# Notebook: a nanobody against EthD

The binder covers a mostly nonpolar patch of the target, ethyl tert-butyl ether degradation protein EthD from Pseudomonadota. A helix, the edge of a strand and a loop meet there, with a few charged side chains around them. No binding was measured: the structures are computed, and so is every change in binding, judged by how a structure prediction model rates each variant's interface.

Target sequence: MINLTVLYPQPDDVEKFESDYADHIKLFHKRTGLPNDVKPYTVTRFAHGPQGKPPYYLMFSMPFDSAEALELAMTSPGMQAVAADVNRISTWGAPTVLIGQSD

Starting nanobody sequence: QVQLQESGGGLVQAGGSLRLSCAASGTTFGIFYMGWYRQAPGKERELVAGITSDGSTYYADSVKSRFTISRDNAKNTVYLQMNSLKPEDTAVYYCAALSFGYRVSAYWGQGTQVTVSS

The predicted pose of the binder on its target:
Amino acid sequence: MINLTVLYPQPDDVEKFESDYADHIKLFHKRTGLPNDVKPYTVTRFAHGPQGKPPYYLMFSMPFDSAEALELAMTSPGMQAVAADVNRISTWGAPTVLIGQSD
Amino acid sequence: QVQLQESGGGLVQAGGSLRLSCAASGTTFGIFYMGWYRQAPGKERELVAGITSDGSTYYADSVKSRFTISRDNAKNTVYLQMNSLKPEDTAVYYCAALSFGYRVSAYWGQGTQVTVSS
């Protein structure tokens, strides 16, 4: 299983980030045509950790059956628009984009 | 699962037109993207045109203004109208689909040959 993961740094203004991220997720559903209650991804928020404030606030993760499925998705026009929007919402540092393999 | 069937390929003279069709069958719920790809002998497969379920389209620079992708949601079918064909458009054309489910999955058709003679 191939996971696309996007990690956002800790924002200075959590309320503004959450508002921008909500709009980002709306864009995702609009561009993919998914109903709002169909979420083929997980969103994890990191408020604190065992060694203090973690370096990331929010993690988005979406699973793919293969690297080929990921490549096709990332070149699709809908996902291109979503990927471009990440720059608008991550104003407290560049997001970290990871492609991982899990068991 | 999803099965894709292409049709409409063939031999055509330069300057001519063809219309490719790709019909999806099986469990078509969750298909959010369909696209046309082509592979000429000795070359890597390349994206030609794609369409998402919201109607957004993409075209490779080499086919812009000559090719048009469209879809018929009632028939789960995507079309590629190819006008002003050139010999360099000669390739096997493949339909692909992406579906959301438990995971994002890719499906491919068998391919249809397009040959453009001068």

On the target, the patch comprises the helix around E68, A69 and L72, the nearby S76 and P77, the strand M62 to F64 with D65 beside it, and the stretch from R31 to V38. In the starting model, binder CDR1 and CDR2 covered T32, S76 and P77, and D54 formed a salt bridge with R31. CDR3 supplied F100 against T32 and L34, R103 in a salt bridge with D65, and V104 along the strand. Below, "the reference" is the best design so far, and each variant is compared with it.

## Trial 1: Y33E + V104E

Once the Y33E + V104E variant was adopted, the binder was predicted to bind the target far more loosely. In the reference, Y33 in CDR1 rested on the target's S76 and P77, while V104 in CDR3 lay against M62 and F64 and paired backbone to backbone with P63 and D65. Neither glutamate could be placed with confidence, so their new contacts are unknown. A likely reason is that both edits put negative charge where nonpolar contact had been, one of them close to the target's acidic D65. The starting design remained the reference.

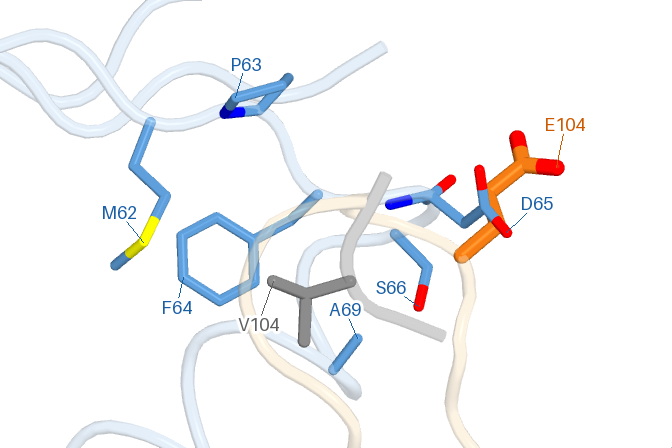
V104E, with the variant laid onto the earlier design's pose, beside target residues M62, P63, F64, D65, S66 and A69; the old side chain is gray, the new one orange and the target blue. Here and below, any dashes link polar atoms that lie close in one sampled model; the text counts only contacts that most of the models share.

## Trial 2: D54N + R103G

The D54N + R103G variant bound the target better, by prediction, and became the reference. In CDR2, D54 gave up its salt bridge with the target's R31, and N54 hydrogen-bonded to the backbone of K30 instead. In CDR3, R103 had bridged to D65 and covered M1, P63 and F64; G103 only grazed them. R45 also lost its salt bridge with E68. Elsewhere T52 reached T32, A96 reached L72 and F100 reached P35. These small nonpolar gains may have outweighed the lost charge pairs, but the contacts do not settle it, nor do they divide credit between the edits.

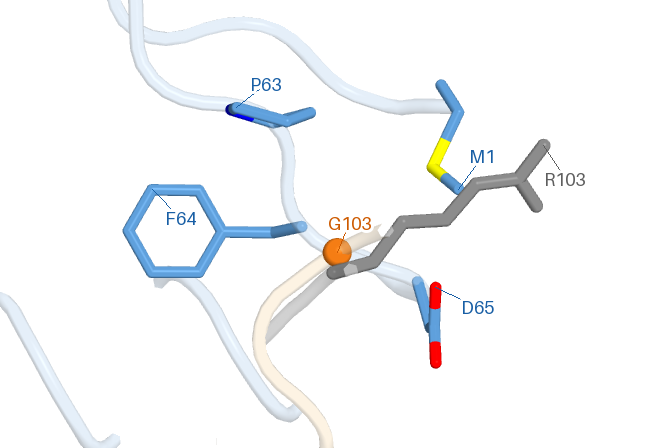
R103G beside target residues M1, P63, F64 and D65.

## Trial 3: F32L + Y102F

Predicted binding affinity following F32L + Y102F turned out much lower, and the reference stayed. F32 in CDR1 had lain against the target's T32 and L34; L32 kept L34, picked up P35 and lost T32. In CDR3, Y102 had covered M1, whereas F102 only brushed P63. Contacts from Y33 to S76 and from F100 to P35 disappeared too. Leucine is nonpolar but has no aromatic ring, which may be part of the loss.

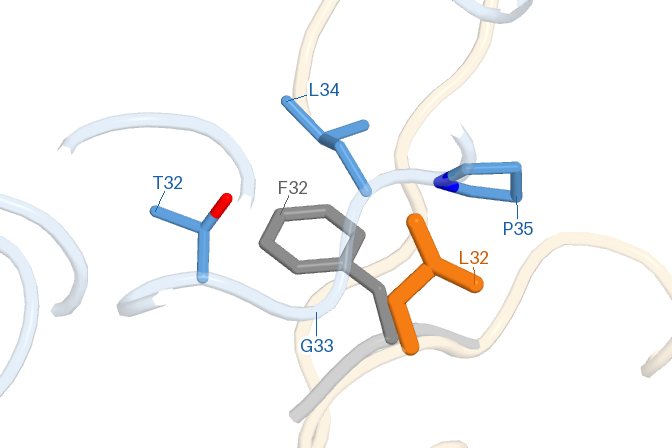
F32L beside target residues T32, G33, L34 and P35.

## Trial 4: T52F + S53M

Once the T52F + S53M variant was adopted, the binder was expected to bind the target more loosely, so the reference was kept. Both positions are in CDR2. T52 had touched the target's T32 and G33; F52 spread over R31, T32 and G78. S53 had hydrogen-bonded to the backbone of G33, and M53 merely lay against that glycine. Y58 also lost its hydrogen bond to the backbone of R31. The larger side chains added nonpolar surface, which perhaps did not repay the lost hydrogen bonds.

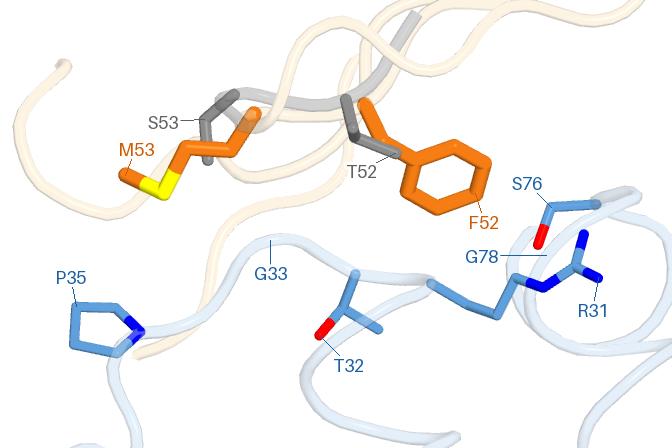
T52F and S53M beside target residues R31, T32, G33, P35, S76 and G78.

## Trial 5: Y33R + G103A

The Y33R + G103A variant was predicted to bind the target far worse, and it was not carried forward. Y33 had rested on the target's S76; R33 left it and only skimmed L72. A103 did the reverse, settling against M1, P63 and F64, which G103 had hardly met. R45 regained its salt bridge with E68, but F32 lost T32, L47 lost P77 and Y58 lost its hydrogen bond to the backbone of R31. Arginine is charged and lacks tyrosine's ring, a plausible reason for the lost contact at position 33.

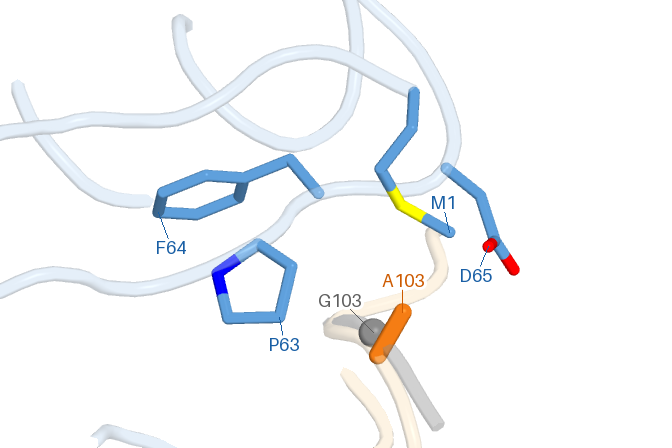
G103A beside target residues M1, P63, F64 and D65.

## Trial 6: F32P + S53A

Computed binding affinity following F32P + S53A turned out much lower, leaving the reference in place. P32 still touched the target's T32 and L34, as F32 had. A53 only grazed G33, where S53 had hydrogen-bonded to the backbone. The losses spread to T52's contact with G33 and Y58's hydrogen bond to the backbone of R31. Alanine has no polar group to replace serine's hydroxyl, which probably accounts for the missing bond at 53, though not necessarily for the whole drop.

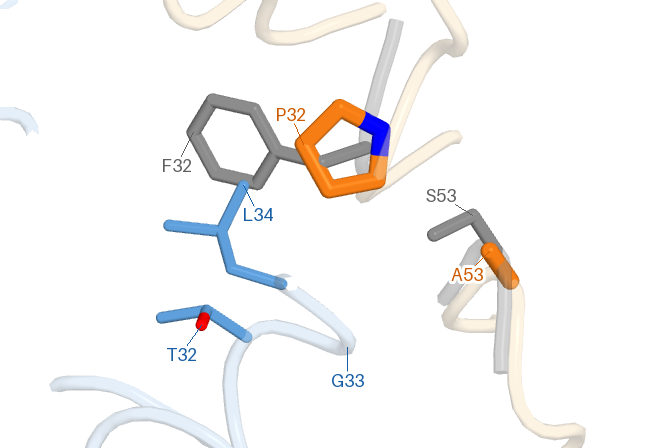
F32P and S53A beside target residues T32, G33 and L34.

## Trial 7: F100Y + A106I

Once the F100Y + A106I variant was adopted, the model had the binder holding the target more loosely, and the reference stood. Both positions are in CDR3. Y100 kept F100's contacts with the target's L34, P35 and V38 and added P40. I106 kept A106's contacts with A69 and L72 and added E68. Yet F32 lost T32, and A96 lost L72. The edited positions gained contact, so their own contacts do not explain the result; the bulkier isoleucine may have disturbed its neighbors.

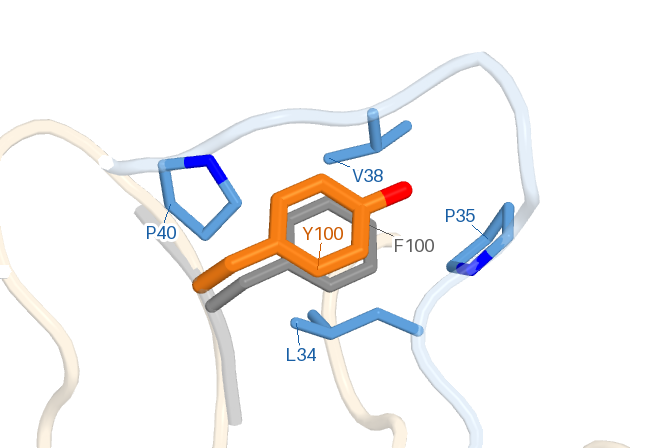
F100Y beside target residues L34, P35, V38 and P40.

## Trial 8: Y33V + V104W

The Y33V + V104W variant bound the target far worse in the prediction, so the reference did not change. V33 held no lasting contact with the target, where Y33 had met S76. W104 kept the backbone pairing with P63 and D65 and covered L34, P40, M62 and F64, more than V104 had. The whole pose shifted, however: F32 moved from L34 to S76 and M79, and T52 came off T32. Tryptophan's size may have forced that shift, with valine too small to hold the tyrosine's place.

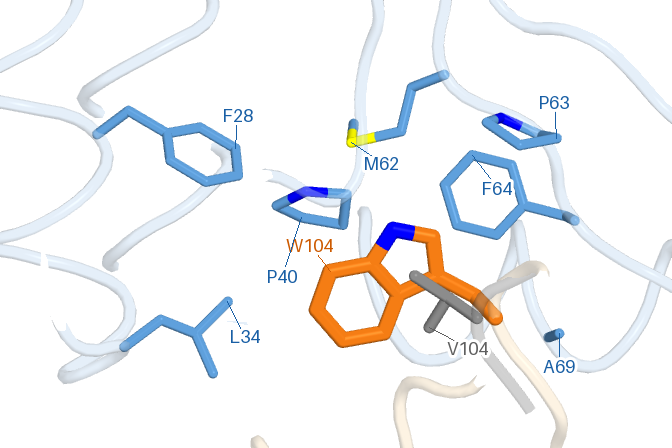
V104W beside target residues F28, L34, P40, M62, P63, F64 and A69.

## Trial 9: A97L + F100R

Predicted binding affinity following A97L + F100R turned out much lower, and the reference was retained. Both edits fall in CDR3. L97 met the target's L72 only lightly, just as A97 had. F100 had lain against L34, P35 and V38, and R100 kept V38 alone. A positive charge is poorly suited to such nonpolar surroundings, a probable contributor to the loss.

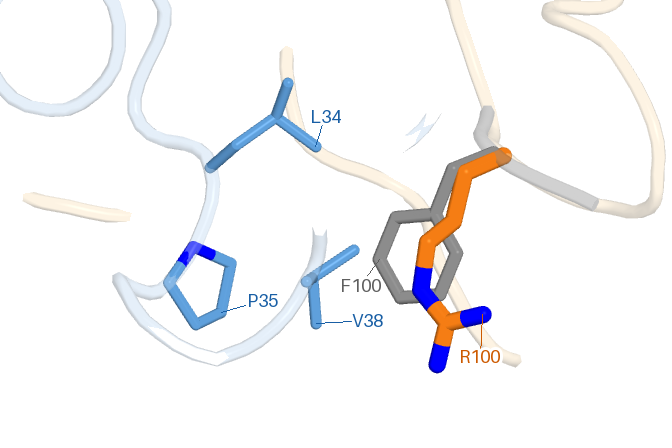
F100R beside target residues L34, P35 and V38.

## Trial 10: Y58Q + Y102N

Once the Y58Q + Y102N variant was adopted, the binder was predicted to bind the target more loosely; the reference held. In CDR2, Y58 had hydrogen-bonded to the backbone of the target's R31 while lying on P77. Q58 stayed on P77 but bonded to the backbone of T75. In CDR3, N102 lost most of Y102's contact with M1. The pose shifted, costing F32 its contact with L34 and L47 its contact with P77, even as R45 bridged to E68. Glutamine can hydrogen-bond but has no ring, so it may be only a partial substitute for tyrosine.

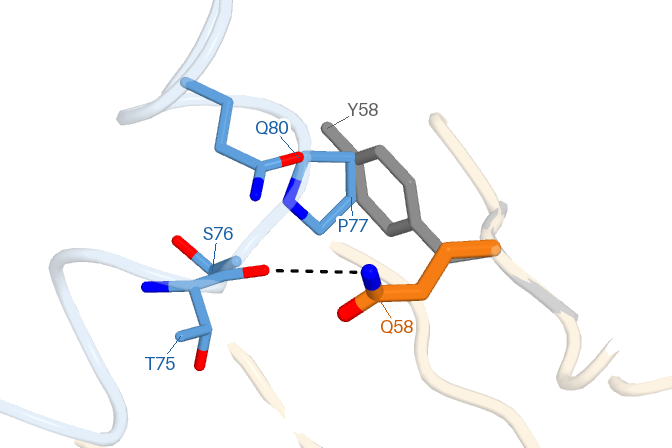
Y58Q, with the old binder laid onto the new pose, beside target residues T75, S76, P77 and Q80.

## Trial 11: T52M + A97P

The T52M + A97P variant was modelled as binding the target far worse, and it was set aside. T52 had touched the target's T32 and G33, and A97 had met L72 only lightly. Neither replacement was placed with confidence, so the contacts cannot explain the drop. Proline restricts the backbone, which may have disturbed CDR3.

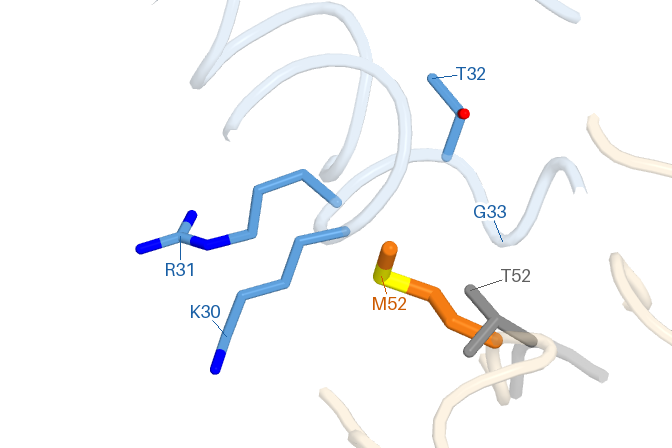
T52M, with the variant laid onto the earlier design's pose, beside target residues K30, R31, T32 and G33.

## Trial 12: T52S + G103A

Computed binding affinity following T52S + G103A turned out lower, so the reference remained. S52 hydrogen-bonded to the backbone of the target's R31 but gave up T52's contacts with T32 and G33. A103 lay against M1, P63, F64 and D65, more firmly than G103 had. L47 lost P77, and Y58 lost its hydrogen bond to the backbone of R31. Serine lacks threonine's methyl group, which may explain the weaker contact at 52.

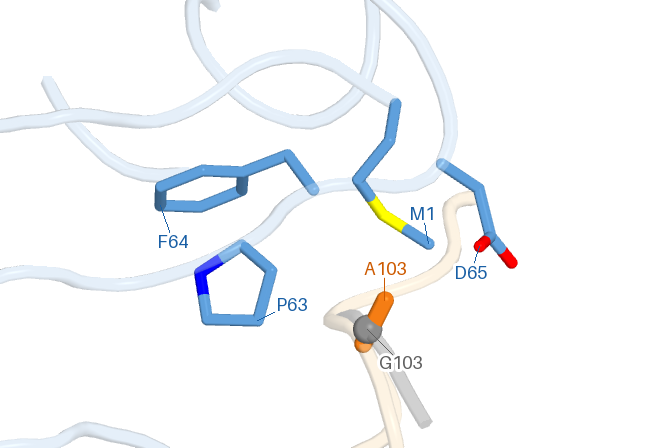
G103A beside target residues M1, P63, F64 and D65.

## Trial 13: F100Y + Y102R

Once the F100Y + Y102R variant was adopted, the binder was predicted to bind the target more tightly, and it became the reference. Y100 kept the same neighbors as F100: the target's L34, P35 and V38. R102 gave up Y102's contact with M1 and only brushed P63. Tyrosine keeps the aromatic ring, which fits the unchanged contacts at 100, but nothing in the contacts explains the gain.

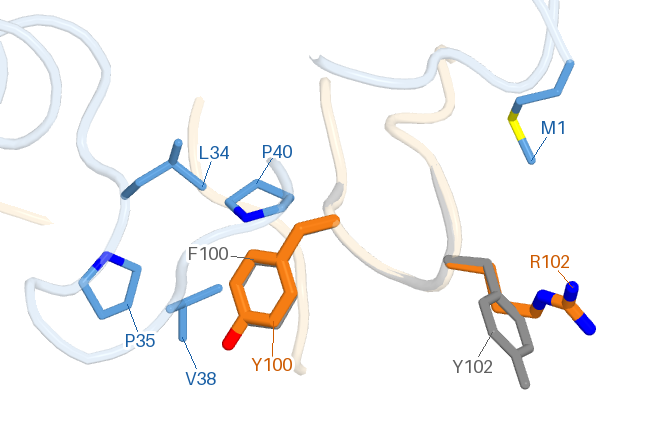
F100Y and Y102R beside target residues M1, L34, P35, V38 and P40.

## Trial 14: Y33D + Y58F

The Y33D + Y58F variant bound the target far worse, according to the prediction, and the reference was kept. Y33 had rested on the target's S76 and P77; D33 held nothing reliably. Y58 had hydrogen-bonded to both the backbone and the side chain of R31. F58 lost both bonds, though it lay on P77 and G78. F32, A96 and Y100 each lost a contact as well. Phenylalanine lacks tyrosine's hydroxyl, which likely explains the missing bonds at 58.

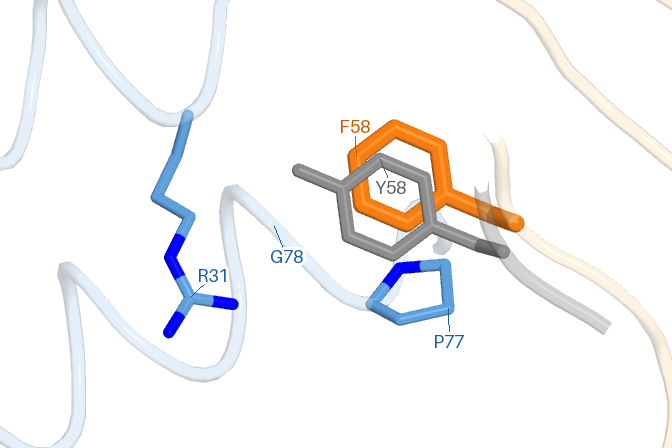
Y58F beside target residues R31, P77 and G78.

## Trial 15: M34T + S56I

Predicted binding affinity following M34T + S56I turned out higher, and this variant became the reference. Position 34, in CDR1, had no lasting contact with the target before or after. Position 56, in CDR2, grazed the target's K30 as serine and did the same as isoleucine. The contacts therefore leave the gain unexplained; any effect may have come indirectly, through the binder itself.

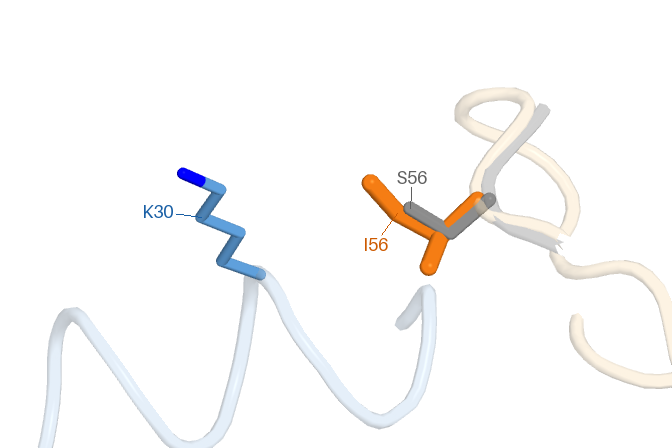
S56I beside target residue K30.

## Trial 16: Y33N + N54T

Once the Y33N + N54T variant was adopted, the binder was expected to bind the target far more loosely, and the reference was unchanged. Y33 had covered the target's S76 and P77, while N33 only skimmed T32. N54 had hydrogen-bonded to the backbone of K30; T54 lay against G33 instead. Y58 lost both hydrogen bonds to R31. Asparagine is small and polar, a likely reason it could not replace the tyrosine's broad contact.

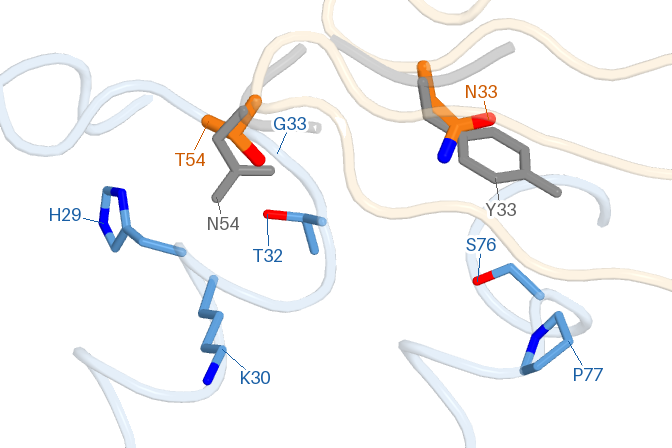
N54T and Y33N beside target residues H29, K30, T32, G33, S76 and P77.

## The design that came out ahead

The best design was the M34T + S56I variant, which also carried D54N, R103G, F100Y and Y102R. It was predicted to bind far better than the starting nanobody, with a confidently modelled interface.

Final nanobody sequence: QVQLQESGGGLVQAGGSLRLSCAASGTTFGIFYTGWYRQAPGKERELVAGITSNGITYYADSVKSRFTISRDNAKNTVYLQMNSLKPEDTAVYYCAALSYGRGVSAYWGQGTQVTVSS

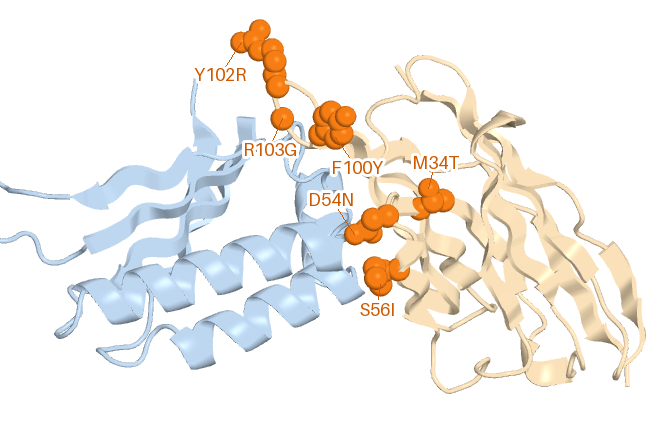
The whole final complex, with the target pale blue, the binder pale orange and the side chains that differ from the start shown as orange spheres.

## What this target wants from a binder

The predictions favored aromatic side chains at four binder positions. Y33 covered the target's S76 and P77, and all five replacements (E, R, V, D and N) came with large predicted losses, though always beside a second edit. F32 met T32, G33 and L34; leucine and proline there both appeared in much weaker variants. Y58 combined a ring over P77 with hydrogen bonds to R31, and neither glutamine nor phenylalanine kept both features. Position 100 faced L34, P35 and V38 and suited a ring, whereas arginine lost most of that contact. Tyrosine there appeared in one weaker pair and one stronger one, so its own effect is unsettled.

CDR2 seemed to want small side chains that meet the target's backbone. T52 outperformed phenylalanine, methionine and serine, S53 bonded to G33, and N54 bonded to K30, all judged from paired edits. At 104, valine suited the strand better than glutamate or tryptophan, although both were tried alongside a change at Y33.

The predictions advise against placing charge at 33 or 100, and against assuming that more contact means tighter binding: alanine at 103 and isoleucine at 106 touched more of the target in variants that fell behind. Nor did salt bridges to R31 and D65 prove essential, since the pair of edits that removed them was predicted to help. Positions 34, 56 and 102 touched the target little or not at all, yet changed in favored variants, for reasons the contacts do not show.